Substitutions in a nanobody designed against a DUF924 domain-containing protein

The target is a DUF924 domain-containing protein, and the starting design is a 125-residue nanobody modelled against a largely helical part of its surface. All structures and outcomes here are computational predictions, untested in the laboratory.

Target sequence: MSADADVKRINAFWFSRSPFEWIDAPAGIDEEIKSDFGDLVLKARQNKLDHWTANSERCLALLVLLDQFSRNLFRGSPDAFSADSKAHEIATRAIIRGFDTDLPVIQASAFYLPLLHNESLVSLLAARCLFERLRKRCVTEEEKKWADMGVEIVRENIYFMELFGRYPGRNSALGRKNTVAEDGYFARQAEQE

Starting nanobody: DVQLVESGGGLVNPGGSLRLSCAASGRASNARNIGWFRQAPGKEREFVVAIFGDVVINDAVSLEGRFTISRDNAKNTVYLQINSLRPEDTAVYYCASSNFNDDLNALREEYMDYWGQGTLVTVSS

Predicted structure:
């Protein structure tokens, strides 16, 4: 299949859904993504699709492969996150070039997700500003709720960055031990009255 | 340190209403991700509705607007108002919480960190 056919297939699959399905996905979606897009995810991660950064539609599809479908393919593994640095760089450059402004609100938001996935306060401040700006473009209730969700996710990520300097929710998937502070936060201590 | 206790279940006539409560105990001010799930007899447990921070997440098609979630931060309690109850709403209702997960699929059942014991809702046929 041509690159344009693959780009259209990826974007149609992902953006024909409510963005809340990205958070609370239907049963079987991980298997469907692996079956239908697994080869493209691997190619994207192997730097074989970087020419897709040439325009907004292709770049959107590339980011979906790197940032979103990596999580679906590699859930519970470090590989769910190992493409995040690449996705972050591509998204940052795409935003600088204005690729997000050319797209509908929900599609534009996918350029901001790599920024909130980055364990960096500067990246998170940028993501907050971008979602707040996106909110002003929203027309439908679904768009408004999704932009508000982006702001909430960023707020939570900033909170964890200030407490721990990292996202401790990744610890299990990364095989990474909790710090003492993280253990205290996650402790299931008996309630004391 | 987050404990979830559901209450408010019971036997109700069709068309009736119930308000379920999910009380979070301890200092779980960061239990911002509270979801309701239900499991009907012989069925898989299914997602009903969630609140993430101040954002409500629901499957509007299958809920038909009959389920309303709200939060009382002062009491660390999330409520599920169920209106126009039908026999097919008969299920054990569970609340669940996720501490933090930057994975956008964090509301999936397998990623919930804490679960309540459940409260039974029976709608008479």

Residues are numbered sequentially along each chain, without an antibody numbering scheme. The nanobody's CDR3 loop makes the broadest contact, reaching from target Trp22 and Arg75 past His117 to Phe160 and Phe186. CDR2 covers the target helix bearing Met149 and Ile153, while CDR1 lies by target Glu152 and Tyr159. Each step alters the baseline, meaning the best design so far.

Step 1. Asn99Glu, Asp103Ser and Leu104Phe all fall in CDR3. Asn99 rests against target Phe186, Asp103 forms a salt bridge with target Arg75, and Leu104 touches target Leu113 while its backbone bonds to target Ile23. The variant ranks lower, and the baseline stays. No reliable binding mode emerges, so the cause is unclear, though losing the salt bridge may contribute.

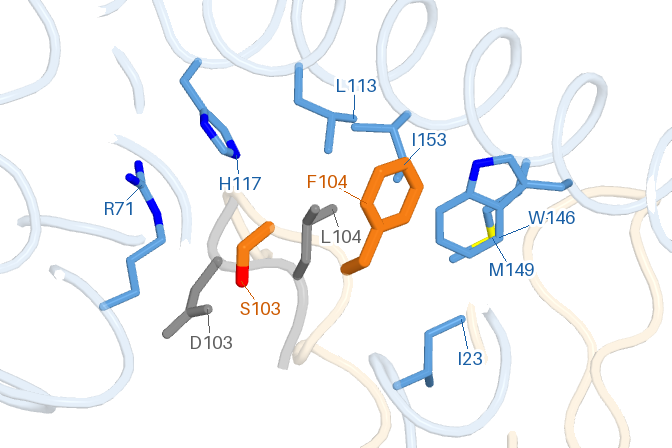
Leu104Phe and Asp103Ser near target Arg71, Leu113 and His117, with old side chains gray, new ones orange and target residues blue. These views use one predicted model apiece and draw its polar contacts as dashes; the text follows the consensus of the predictions, so the two can differ.

Step 2. Asn33Asp, Phe52Ile, Val56Ile and Asn105Tyr span all three loops. Asn33 and Val56 only graze the target, Phe52 lies across target Met149, Glu152, Ile153 and Glu156, and Asn105 makes a backbone hydrogen bond with target Trp22. The set is predicted to weaken binding greatly and is discarded. The variant cannot be placed with confidence. Isoleucine may cover the helix less well than a flat ring, but the other substitutions could also be responsible.

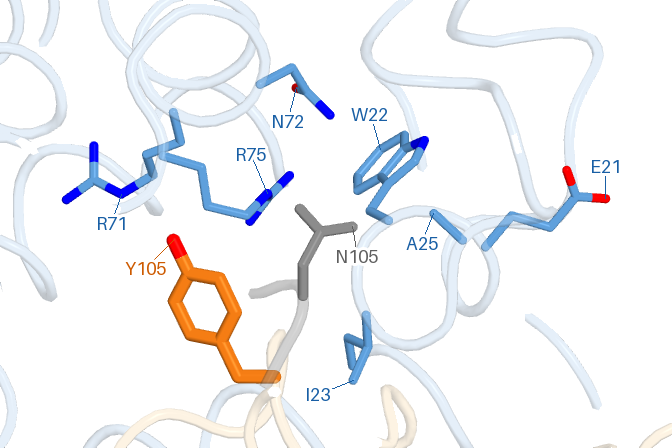
Asn105Tyr, overlaid on the baseline pose, near target Trp22, Arg71 and Arg75.

Step 3. Phe100Gln, Leu104Tyr, Asp113Gln and Tyr114Asp alter CDR3. Phe100 sits against target Phe160 and Gly169, Leu104 meets target Leu113, and Asp113 and Tyr114 lie by target Arg188, the former only marginally. This variant is expected to be a much weaker binder and is dropped. Its position is uncertain, but removing two contacting rings and bringing a hydroxyl near target Leu113 could both be costly.

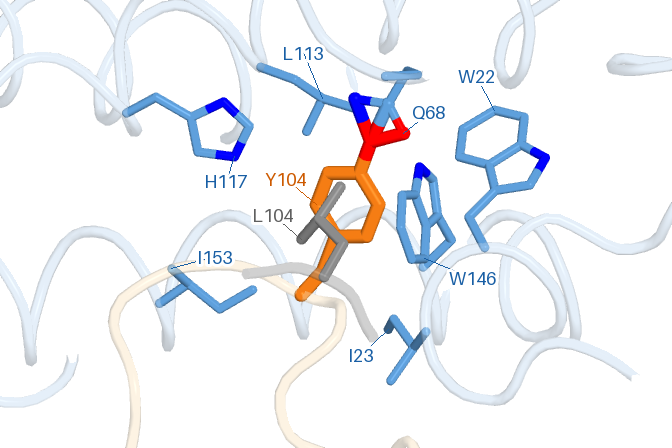
Leu104Tyr among target Trp22, Leu113, His117 and Trp146.

Step 4. Asp103Ser and Leu104Phe return, now with Asn30Arg and Glu109Gln. Asn30 in CDR1 touches target Tyr159 and Tyr185, Asp103 pairs with target Arg75, Leu104 meets target Leu113, and Glu109 has no consistent partner. The combination is predicted to strengthen binding and becomes the baseline. Arg30 forms a salt bridge with target Glu156, Ser103 hydrogen-bonds to target His117, and Phe104 nestles among target Trp22, Leu113 and His117. Gln109 remains unengaged, and the backbone bonds from binder positions 104 and 107 to target Ile23 disappear. The new charge pair and fuller packing may outweigh those losses, though no substitution is isolated.

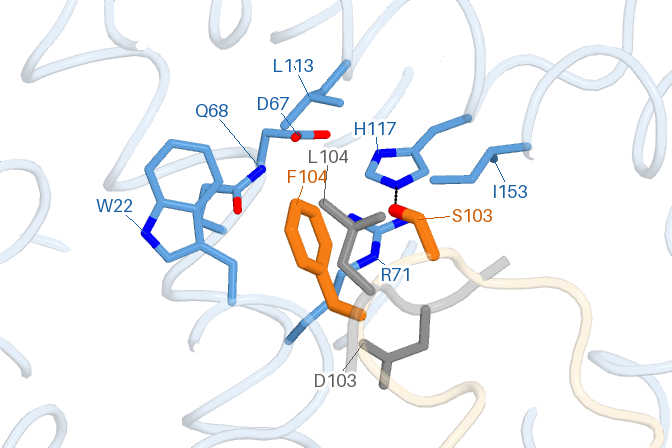
Leu104Phe and Asp103Ser beside target Trp22, Gln68, Leu113 and His117.

Step 5. Phe52Pro, Gly53Gln and Asn58Asp in CDR2 accompany Arg108Ile in CDR3. Phe52 covers the target helix around Ile153, Gly53 and Asn58 brush target Glu152 and Lys145 respectively, and Arg108 pairs with target Asp30. The predicted effect is strongly negative, so none is kept. No dependable pose is found. Proline next to a lost glycine might distort CDR2, and isoleucine cannot form the salt bridge.

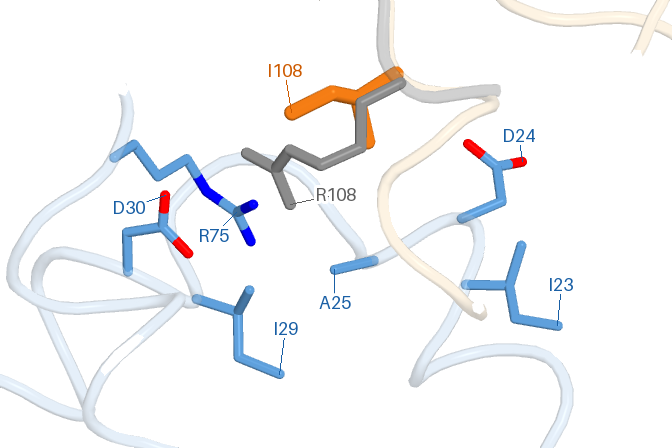
Arg108Ile, superimposed on the baseline pose, near target Ile29, Asp30 and Arg75.

Step 6. The substitutions are Ser29Gly, Phe52Val, Asp54Thr and Asp102Leu. Ser29 skims target Gln189, Phe52 lies on its helix, Asp54 sits near the similarly charged target Glu152, and Asp102 forms salt bridges with target Arg71 and Arg170. The variant ranks far lower and is set aside. With its placement unresolved, the smaller side chain at 52 is one suspect and the lost salt bridges are another.

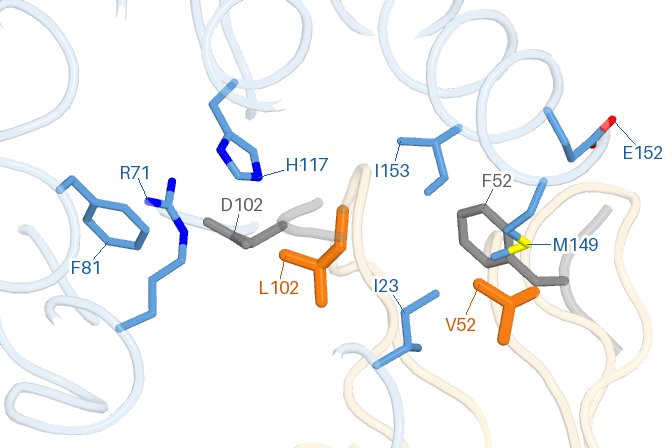
Asp102Leu and Phe52Val, laid onto the baseline pose, with target Arg71, Phe81, Met149 and Ile153.

Step 7. Arg32Ser in CDR1 joins Phe52Trp and Gly53Pro. Arg32 pairs with target Glu156, while Phe52 and, more lightly, Gly53 touch the same helix. Together they are predicted to be very harmful, and the baseline holds. The model settles on no clear arrangement. Tryptophan keeps an aromatic ring but may be too bulky, although the missing charge or the rigid proline could equally explain the result.

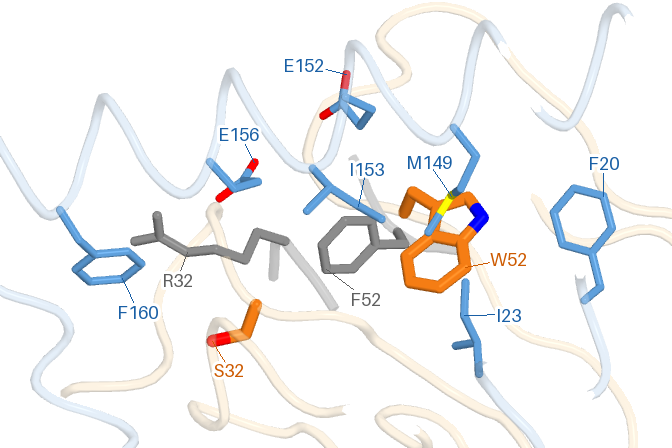
Phe52Trp and Arg32Ser, overlaid on the baseline pose, beside target Met149, Glu152, Ile153 and Glu156.

Step 8. Arg27Gln, Phe52Gly, Asn101Gln and Tyr111Arg come together. Arg27 grazes target Gln189, Phe52 covers the helix, Asn101 touches target Phe160 and Tyr167 and bonds to the target Gly169 backbone, and Tyr111 leans on target Arg75. A much weaker binder is expected, and the set is rejected. No trustworthy pose results, but glycine plausibly leaves a gap, and Arg111 would bring positive charge toward target Arg75.

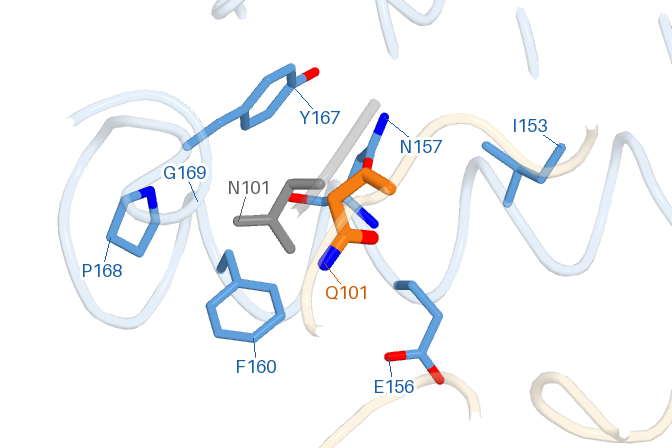
Asn101Gln, superimposed on the baseline pose, near target Phe160, Tyr167 and Gly169.

Step 9. Asn105Asp alone changes a CDR3 residue that hydrogen-bonds to target Arg75. It is predicted to be helpful and is carried forward. Asp105 now forms a salt bridge with that arginine. Aspartate has nearly the shape of asparagine, so it probably adds charge attraction without demanding extra room.

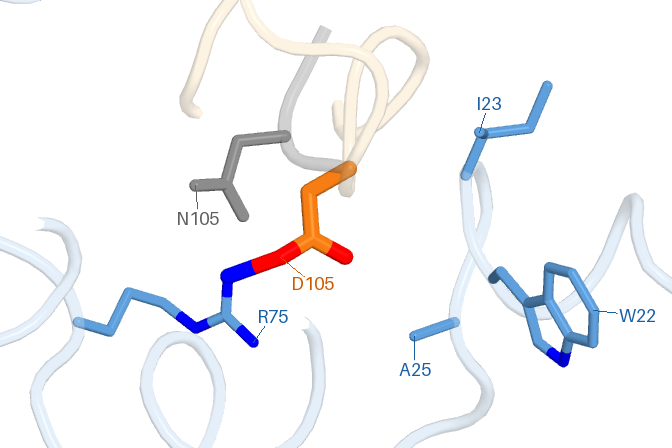
Asn105Asp with target Trp22, Ile23, Ala25 and Arg75.

Step 10. Asn99Glu is tried by itself, replacing the residue against target Phe186. The variant ranks higher and becomes the baseline. Glu99 only brushes target Glu156, Phe160 and Phe186, so its own contacts do not explain the gain. The whole pose shifts, bringing binder Arg27 onto target Ala190 and binder Arg30 onto target Gln189, while binder Phe104 leaves target Trp22. The benefit may therefore be indirect. All three substitutions from step 1 are now in the baseline, which suggests that their value depends on the surrounding sequence.

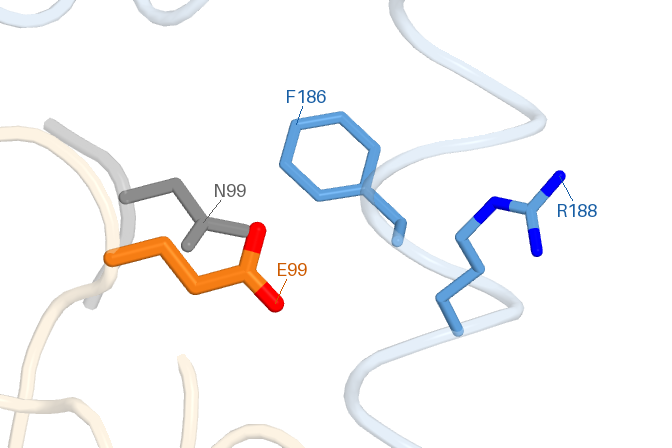
Asn99Glu near target Phe186 and Arg188.

Step 11. Asn101Val and Asp102Leu change neighbors in CDR3. Asn101 by now only skims the target around Ile153, while Asp102 touches target Tyr167, pairs with target Arg170 and bonds through its backbone to target Asn157. The pair is predicted to strengthen binding, and both are kept. Val101 settles against target Ile153. Leu102 gives up the salt bridge but retains its other contacts and adds target Glu156 and Phe160. Binder Gln109 also gains hydrogen bonds to target Ile23 and Asp24. Better nonpolar packing may account for the gain.

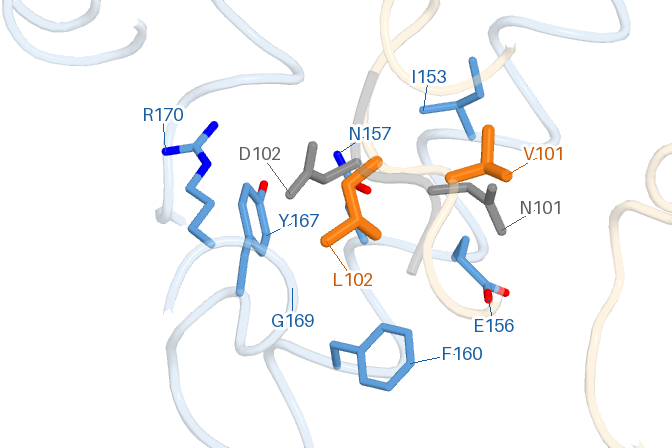
Asp102Leu and Asn101Val with target Ile153, Asn157, Phe160 and Tyr167.

Step 12. Ser103Leu enlarges the CDR3 residue lying against target His117. The predicted effect is strongly negative, and serine stays. The variant has no convincing pose. Since serine and aspartate have both been accommodated here, the site probably suits a short polar side chain and lacks room for leucine.

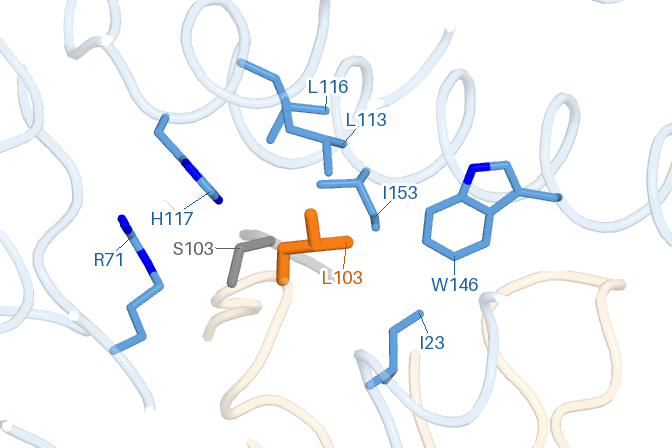
Ser103Leu among target Leu113, Leu116, His117 and Ile153.

Step 13. Ala31Ser adds a hydroxyl to a CDR1 residue with no lasting target contact. It is predicted to be harmless but no real improvement, so alanine remains. Ser31 finds no partner either, which probably explains the indifference. Contacts from binder Phe52 to target Met149 and from binder Gln109 to target Asp24 lapse without evident cost.

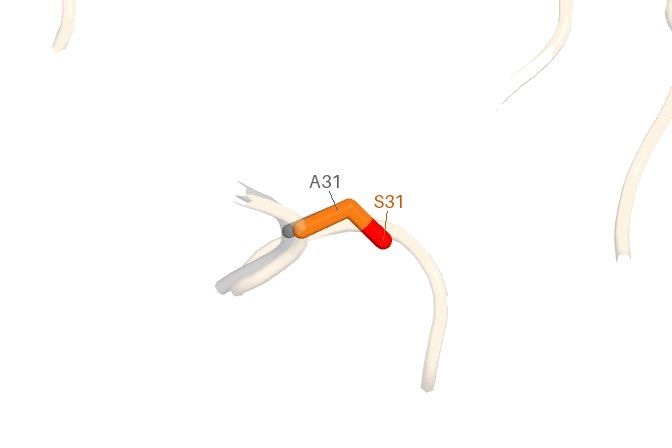
Ala31Ser, with no target residue near enough to be drawn.

Step 14. Gly53Asn is paired with Phe100Asn. Gly53 lightly touches target Glu152, and Phe100 lies against target Phe160, Gly169 and Phe186. The variant is expected to be a far weaker binder and is not kept. Asn53 gains a hydrogen bond to target Glu152, but Asn100 no longer reaches target Phe186. Binder Arg30 and Arg32 lose salt bridges to target Glu156 and Glu152 respectively, and binder Gly26 loses its backbone bond to target Gln192. One new hydrogen bond seems poor compensation for the missing ring and the disturbed CDR1.

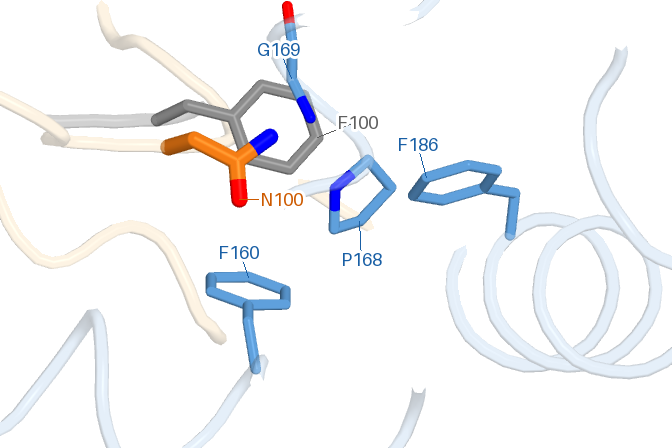
Phe100Asn beside target Phe160, Pro168, Gly169 and Phe186.

Step 15. Asp54Glu comes with two reversions, Leu102Asp and Phe104Leu. Asp54 sits near the negative charge of target Glu152, Leu102 touches target Phe160 and Tyr167, and Phe104 lies among target Leu113, Trp146, Met149 and Ile153. The variant ranks higher and takes over as the baseline. Glu54 makes a backbone hydrogen bond with target Glu152, and Asp102 still contacts target Asn157 and Tyr167. Leu104 keeps much of the hydrophobic packing and adds a backbone bond to target Trp22, while binder Arg30 loses a hydrogen bond to target Tyr159. The new backbone bonds may explain the gain, and the bulkier residues at 102 and 104 appear dispensable in this setting.

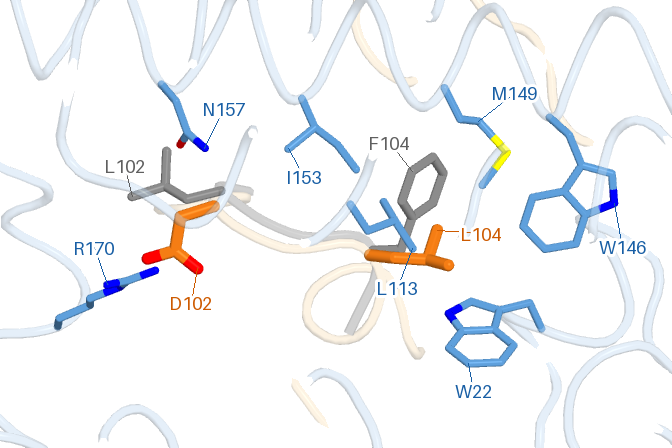
Phe104Leu and Leu102Asp with target Trp22, Leu113, Trp146 and Asn157.

Step 16. Arg108Asn shortens a CDR3 residue that touches target Trp22 and Ile29 and pairs with target Asp30, while lying near the positive target Arg75. Predicted binding is about the same, so arginine is retained. Asn108 hydrogen-bonds to the target Trp22 backbone, and binder Asp102 regains its salt bridge with target Arg170. These gains, with the relief of repulsion, may offset the lost contacts.

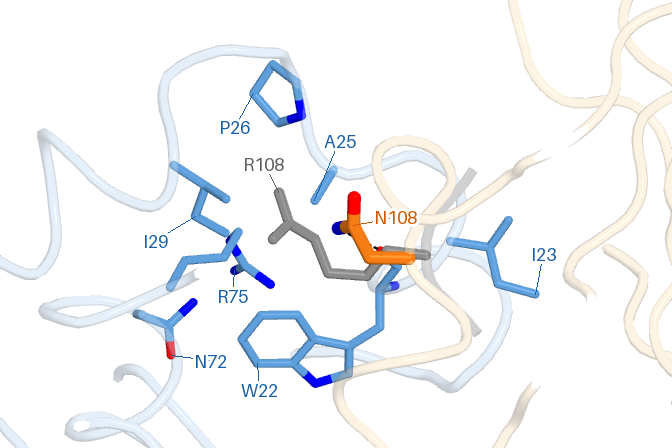
Arg108Asn near target Trp22, Ile29 and Arg75.

The best design is the one from step 15, which has a confidently modelled interface and is expected to be a far stronger binder than the start. It carries Asn30Arg, Asp54Glu, Asn99Glu, Asn101Val, Asp103Ser, Asn105Asp and Glu109Gln.

Final nanobody: DVQLVESGGGLVNPGGSLRLSCAASGRASRARNIGWFRQAPGKEREFVVAIFGEVVINDAVSLEGRFTISRDNAKNTVYLQINSLRPEDTAVYYCASSEFVDSLDALRQEYMDYWGQGTLVTVSS

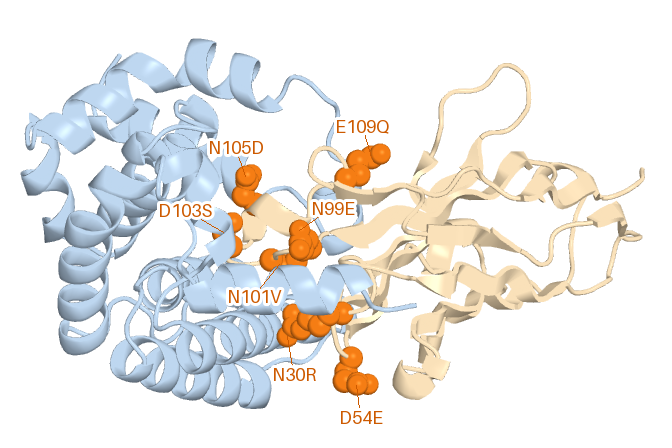
The whole final complex, with the target pale blue, the binder pale orange and side chains that differ from the start as orange spheres.

The predictions favor a binder that matches the target's charges and covers its nonpolar patches. Arginines at binder positions 30 and 32 suit target Glu152 and Glu156, and aspartate at 105 suits target Arg75. Position 104 favors leucine or phenylalanine against target Leu113 and Trp146, with a small polar neighbor at 103. Phe52 on target Ile153 and Phe100 against target Phe160 and Phe186 look worth preserving: every variant replacing either ranks far lower, although always with other substitutions present. Glutamate is favored at 99, apparently indirectly, while 31, 102 and 108 allow some variation. The changes to avoid are a bulky nonpolar side chain at 103, loss of the phenylalanines at 52 and 100 and, more tentatively, replacement of Gly53 or new positive charge beside target Arg75.